# Substitutions in a helical minibinder against a Gp49/Sf6 Gp66 family protein

The surface covered by the binder combined strands carrying nonpolar side chains, a loop bearing a tryptophan, and a helical stretch where charged residues alternated with leucines. It belonged to an N4 Gp49/Sf6 Gp66 family protein from Planifilum fimeticola, and the binder was an 83-residue minibinder with three helices. All structures and binding effects here were computed rather than measured, and they may be mistaken.

Target sequence, possibly a single domain: MDWKTILEENPEFAEHFDKVEFRKMGERTTVCLVTLKNGFEIIGFSAVWDLSLYDKEKGRYWAFKRAAEKLPLLKEKGYVD

Starting binder: SYLESLEEEEKELKALLEENKDKPKIAELISELIEEVRIEKELVREAEKASGEEAAKILSEKIMKIELRQVEIRISIIEERNQ

The two are predicted to dock like this:
Amino acid sequence: MDWKTILEENPEFAEHFDKVEFRKMGERTTVCLVTLKNGFEIIGFSAVWDLSLYDKEKGRYWAFKRAAEKLPLLKEKGYVD
Amino acid sequence: SYLESLEEEEKELKALLEENKDKPKIAELISELIEEVRIEKELVREAEKASGEEAAKILSEKIMKIELRQVEIRISIIEERNQ
């Protein structure tokens, strides 16, 4: 699972995103910070309940997905174009 | 969708609560997490009705805070399970 697949499947997201950053917190949590071109910042996170299930790529995918899911609402409200 | 993802998470957490109902400290933490997710769903519904600027404030201020709190609760559940 690659978080960039979400951008390929939703190209309208890419036109609004300026920067995507990831941070591992502890042994099993991934936090994603998405900065939009207009300066707005949104976050997403993911964590596994069982440490044996931790995977860097999956953690980034779900954290980014959680952040990216907020963009359609911002678009609907006219905050981004 | 954002709301659908939160509803799925809430469902997963309720199943987790049932699996841990015999462990009072863990069950209390899972119940707190479920409540925070429920509140996040309400904030999303509020943002859906708000003006664009107000919706952005809800997403950047209120939801960011509540999600960071959810991360803290998840860490506490994991620490309690490891004792």

At the start, binder helix 3 lay across the target's F40, I43 and F45 and reached its W49. Helices 1 and 2 also touched W49 and met the target's helical stretch between R66 and K77. Each step began from the best design so far.

## Step 1: V44→S + E48→K

The model suggested that V44→S + E48→K left affinity about where it was. In binder helix 2, V44 had only grazed target L73, and serine made no lasting contact. K48 kept the glutamate's contacts with target L73 and K77 and added a salt bridge to E76. Binder E40 and E67, however, lost their bridges to target R66, possibly cancelling any gain. Neither substitution was kept.

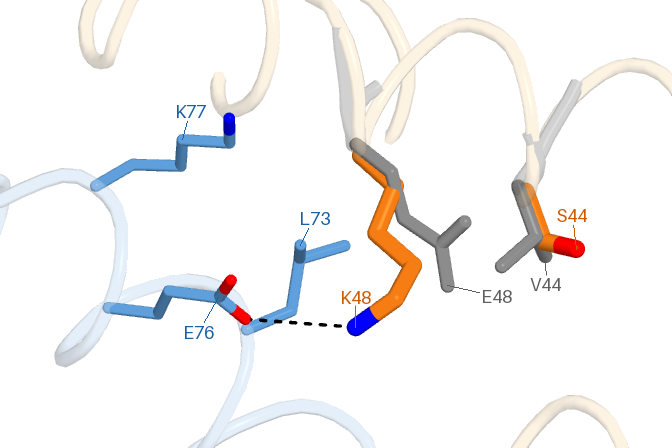
E48→K and V44→S with target L73, E76 and K77, showing old side chains in gray, new ones in orange and target residues in blue. In every panel, a dashed line is a polar contact in that particular model; some don't hold up in repeat predictions, and the text doesn't count them.

## Step 2: L13→Y + E48→K

The predicted effect of L13→Y + E48→K on binding was a large improvement. In helix 1, L13 had scarcely reached target W49, whereas tyrosine packed against it, as suits two broad aromatic side chains. K48 retained the packing on target L73 and the backbone hydrogen bond to K77, and binder R74 gained a hydrogen bond to the backbone of target A47. Step 1 made tyrosine the likelier contributor, though neither substitution had been isolated. Both were carried forward.

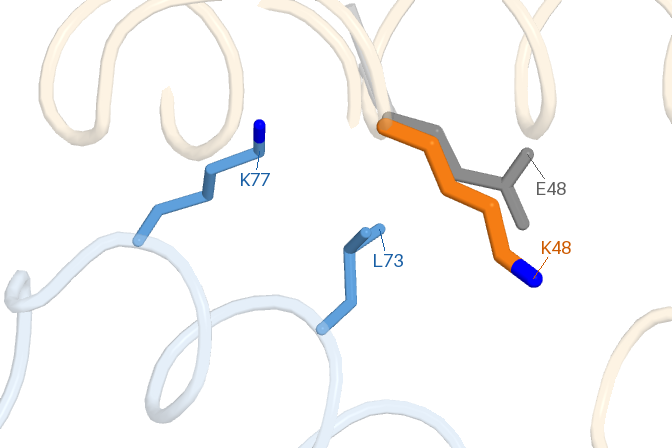
E48→K beside target L73 and K77.

## Step 3: S5→N + L68→S

Adding S5→N + L68→S was expected to make binding much weaker. N5, in helix 1, preserved serine's hydrogen bond to target E69 and also packed against that residue. In helix 3, L68 had rested on target F45, which serine hardly touched. Putting a small polar group over a nonpolar strand was a plausible cause, but asparagine could not be cleared. The pair was discarded.

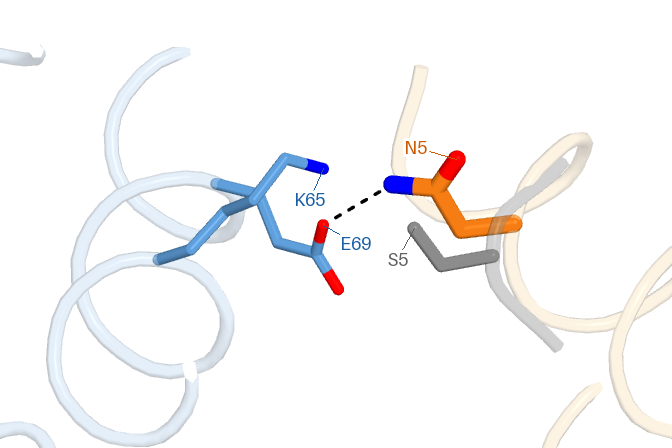
S5→N near target K65 and E69.

## Step 4: Y2→D + A56→W

Following Y2→D + A56→W, the target was predicted to be bound far worse, and the binder could not be placed reliably. Y2, in helix 1, had packed on target E69 and K70, while A56, in helix 3, had sat against F40 and Y79. Aspartate may have been repelled by E69, or tryptophan may have overfilled a space suited to a methyl group. Both were dropped.

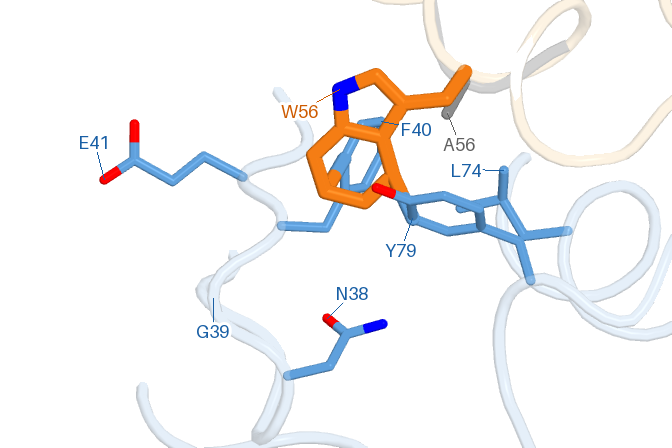
A56→W among target residues including F40, L74 and Y79.

## Step 5: L6→F

The computed verdict on L6→F was strongly detrimental. Leucine in helix 1 had brushed target R66, and phenylalanine found no consistent contact. Small shifts elsewhere, including binder A47 leaving target L73, did not explain so large an effect. The ring may have disturbed the binder's own helix packing. Leucine stayed.

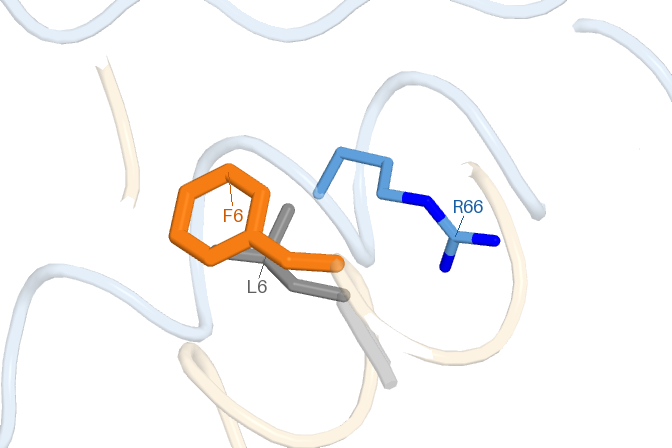
L6→F beside target R66.

## Step 6: E9→D

The model suggested that E9→D raised affinity. Both acids formed a salt bridge from helix 1 to target R66, but with aspartate, binder S5 also packed on that arginine. Being one methylene shorter, aspartate may have held R66 closer to the helix, with less flexibility to surrender on binding. D9 joined the best design so far.

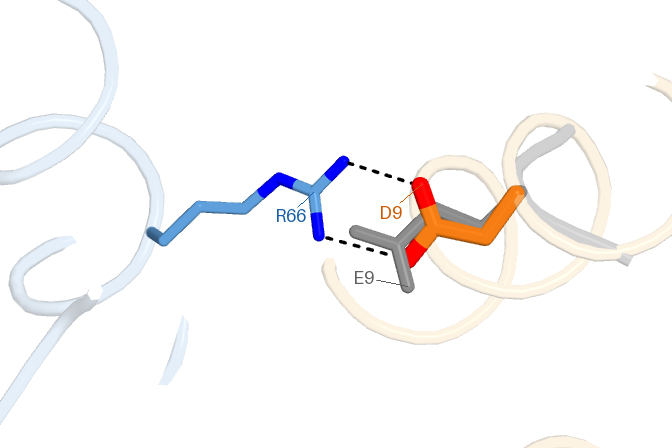
E9→D beside target R66.

## Step 7: A50→M + R81→K

The modelled effect of A50→M + R81→K was neutral. Position 50, in a binder loop, kept its backbone hydrogen bond to target K77, which needed no particular side chain. In helix 3, R81 had hydrogen-bonded to the backbone of target W49 while lying near the like-charged R28. Lysine did neither, perhaps giving up an attraction and a repulsion together. The pair was not adopted.

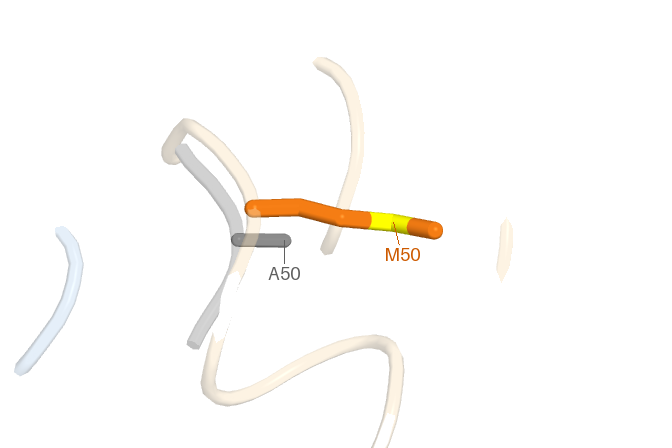
A50→M, with no target residue near enough to be drawn.

## Step 8: Y13→V

Introducing Y13→V was expected to weaken binding. Tyrosine had packed on target W49, whereas the short, branched valine made no stable contact, and binder R74 lost its hydrogen bond to the backbone of target A47. This single change supported the reading of step 2: position 13 seemed to need enough reach and surface to cover the tryptophan. Tyrosine was retained.

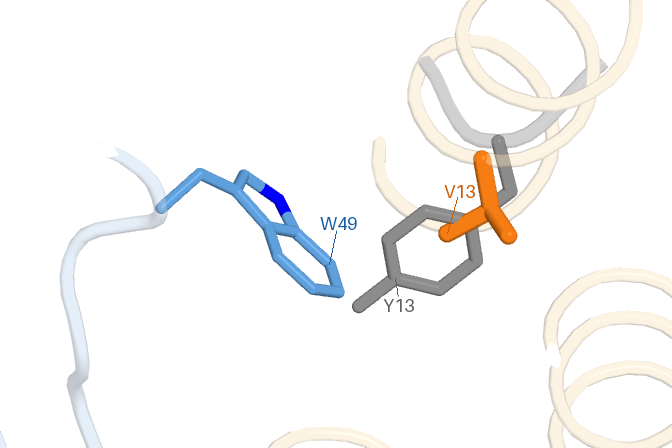
Y13→V beside target W49.

## Step 9: K25→N

Following K25→N, the target was predicted to be bound about as well as before. Neither residue at this helix 2 position made persistent contact with the target, so exchanging a charge for a neutral amide apparently mattered little. The best design so far kept its lysine.

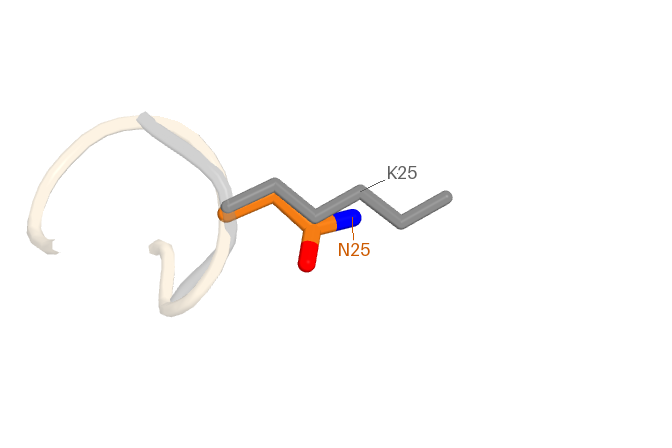
K25→N, with no target residue close enough to appear.

## Step 10: I77→V + R81→W

The computed verdict on I77→V + R81→W was that it made little difference. In helix 3, valine still packed on target W49, as isoleucine had. W81 exchanged arginine's hydrogen bond to the W49 backbone for packing on the same residue, and removed the positive charge near target R28. The tryptophan thus remained covered by nonpolar side chains, which may explain the tolerance. Neither change was kept.

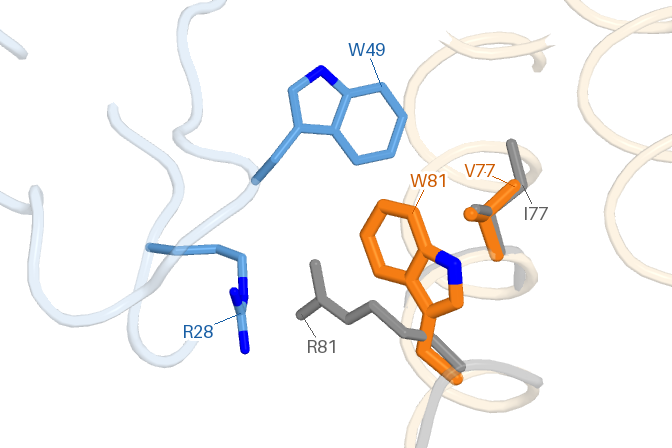
R81→W and I77→V with target R28 and W49.

## Step 11: E67→V + I75→L

The model suggested that E67→V + I75→L increased affinity. In helix 3, E67 had packed on target F45 and formed a salt bridge with K70. Valine gave up the bridge and packed on both I43 and F45, plausibly a better match for this nonpolar patch than a carboxylate. L75 grazed target T29, where isoleucine had made no lasting contact. Binder K48 also traded its packing on target L73 for a bridge to E76. The credit could not be divided, and both substitutions went forward.

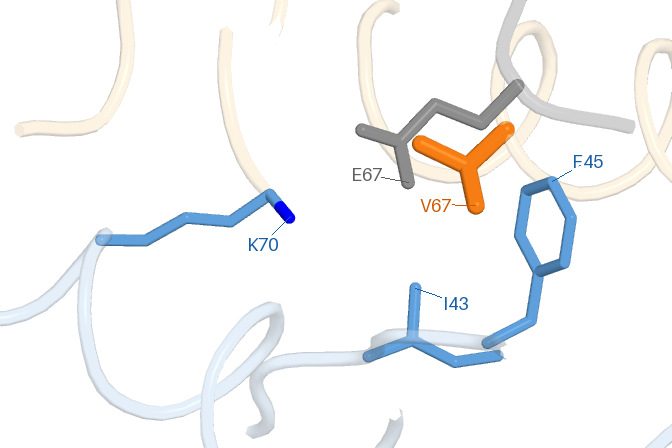
E67→V with target I43, F45 and K70.

## Step 12: Y2→F + R81→M

The predicted effect of Y2→F + R81→M was a reduction in binding. F2 packed on target K70 as tyrosine had, though without the hydroxyl. M81 lost arginine's hydrogen bond to the backbone of target W49 and supplied nothing in its place. Lysine had lost that bond in step 7 without evident cost, so this was an incomplete explanation. Binder K48 also lost its bridge to target E76, and L59 left target F40. The pair was rejected.

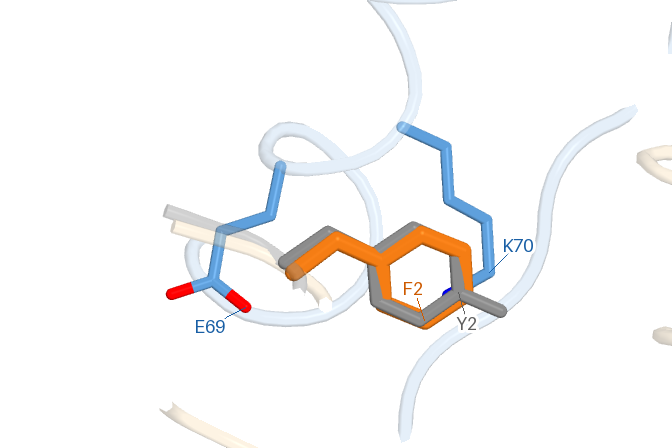
Y2→F near target E69 and K70.

## Step 13: M64→Y + V71→W

Adding M64→Y + V71→W was expected to weaken binding greatly. In helix 3, M64 had packed on target E41 and I43; tyrosine touched I42, I43 and K70 and hydrogen-bonded to the I43 backbone. W71 kept valine's contact with target F45 and added a hydrogen bond to T29. Despite these additions, binder V67 lost target I43 and A55 lost K77, suggesting that the bulky rings unseated the helix. Neither was retained.

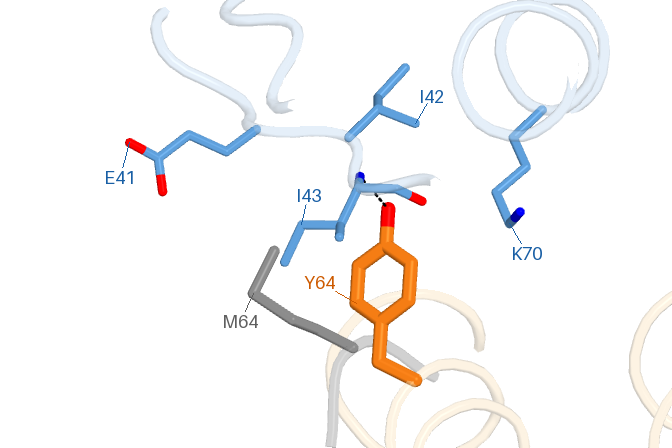
M64→Y with target E41, I42, I43 and K70.

## Step 14: A50→S + V67→A

Following A50→S + V67→A, the target was predicted to be bound less well. S50 preserved the loop's backbone hydrogen bond to target K77. A67 still touched target F45 but, unlike valine, fell short of I43, and binder L68 shifted from I43 to F45. Thinner coverage of the strand seemed the likelier cause, although the substitutions were not tested apart. The pair was set aside.

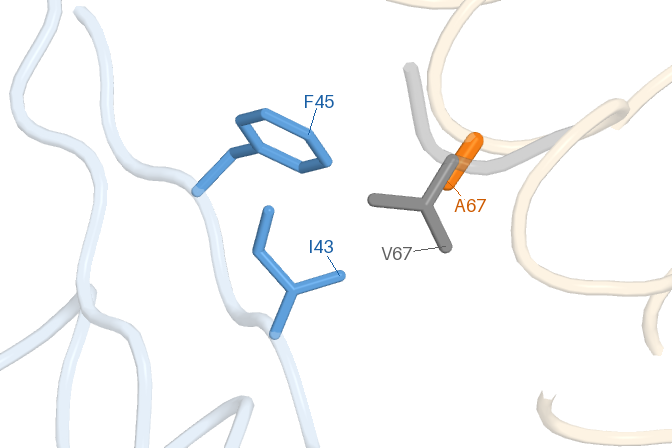
V67→A with target I43 and F45.

## Step 15: Y2→R + R74→L

The computed verdict on Y2→R + R74→L was severely detrimental, with no dependable binding arrangement. Y2 had packed on target K70, where arginine could have met a like charge. In helix 3, R74 had spanned target F45 and W49 and hydrogen-bonded to the A47 backbone, a bond that leucine's side chain could not make. Either change might have been responsible, and both were discarded.

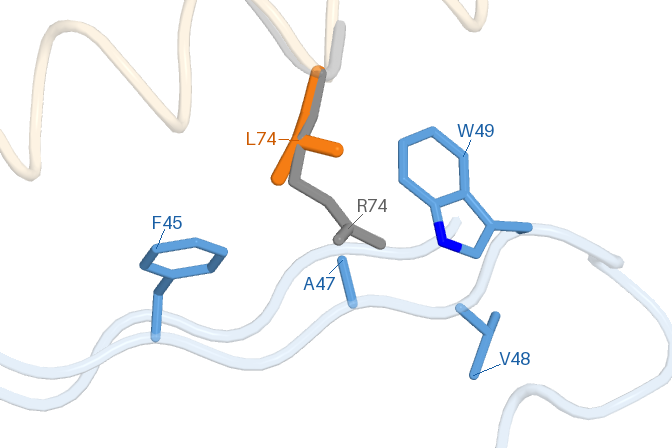
R74→L, laid onto the earlier design's pose, with target F45, A47, V48 and W49.

## Step 16: I77→K

The model suggested that I77→K lowered affinity sharply. Binder I77 had packed on target W49, but lysine made no sustained contact. Binder E12 also lost a hydrogen bond to W49, and S5 left target R66. Since valine had been tolerated here in step 10, the position appeared to need a compact nonpolar group rather than a flexible, charged one. Isoleucine stayed.

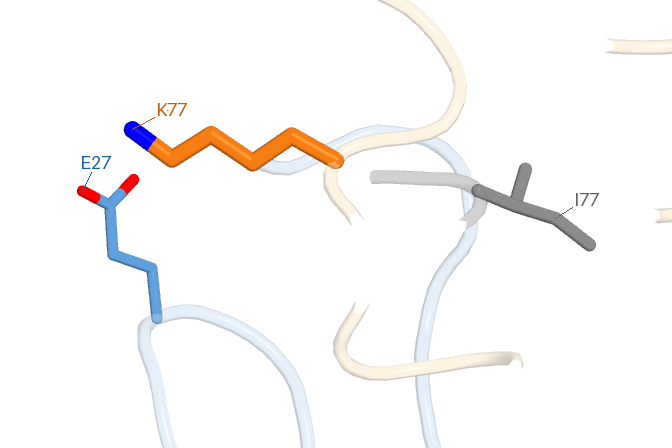
I77→K, with the old binder laid onto the new pose, near target E27.

## Step 17: L16→R + K48→V

The modelled effect of L16→R + K48→V was weaker binding. R16, in helix 1, still packed on target W49 as leucine had, but binder L33 and I78 lost contact with it. V48 kept the backbone hydrogen bond to target K77 and replaced the E76 salt bridge with packing on L73. Either disturbed packing around the tryptophan or the missing bridge could have accounted for the loss. The pair was not kept.

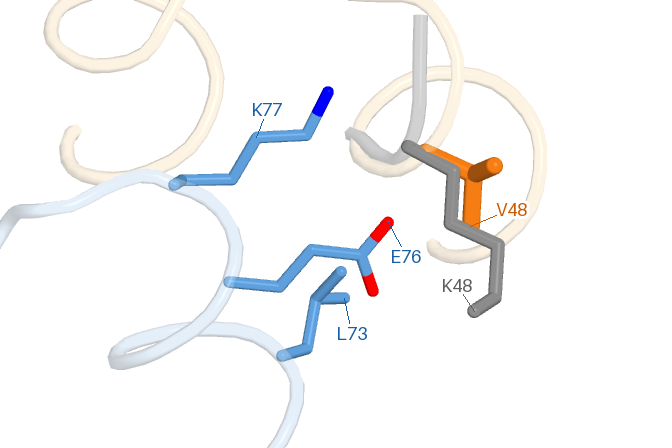
K48→V with target L73, E76 and K77.

## The final design

The best design overall came from step 11 and carried E9→D + L13→Y + E48→K + E67→V + I75→L. It was predicted to bind far better than the start, with a confidently modelled interface.

Final binder: SYLESLEEDEKEYKALLEENKDKPKIAELISELIEEVRIEKELVREAKKASGEEAAKILSEKIMKIVLRQVEIRLSIIEERNQ

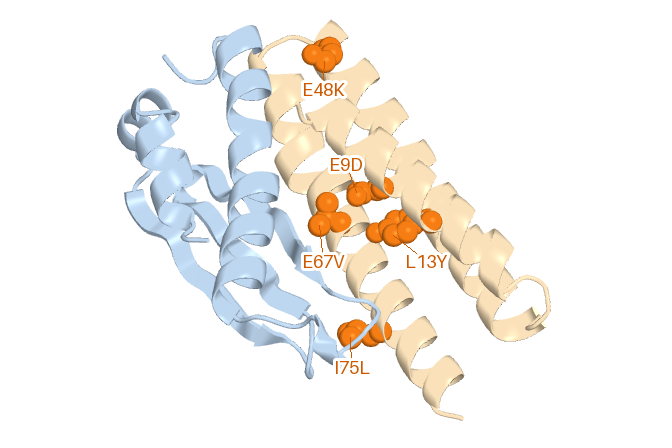
The whole final complex, with the target pale blue, the binder pale orange and side chains that differ from the start as orange spheres.

## What this target wants from a binder

The predictions favored enclosing target W49 with binder Y13, L16, L33, I77 and I78, with R74 alongside, reaching the backbone of target A47. The clearest evidence, from single substitutions, supported a large aromatic side chain at position 13 and a nonpolar one at 77.

Over the target's F40, I43 and F45, the predictions favored small to medium nonpolar side chains: binder A56, L59, M64, V67, L68 and V71. Variants that added bulky rings or cut side chains back here fared worse, although all involved paired changes.

Along the target's helical stretch, the favored arrangement had binder D9 paired with R66, S5 hydrogen-bonded to E69, Y2 against K70, and K48 near E76, with backbone hydrogen bonds from positions 48 and 50 to target K77. Only the preference for aspartate over glutamate at position 9 was isolated.

The predictions argued most directly against phenylalanine at binder position 6, valine at 13 and lysine at 77, and more tentatively against a charge at 2 or the loss of R74. Positions 25, 50 and 81 appeared more forgiving. Throughout, additional contacts alone did not ensure better predicted binding, and side chains that fitted the existing packing were the safer choice.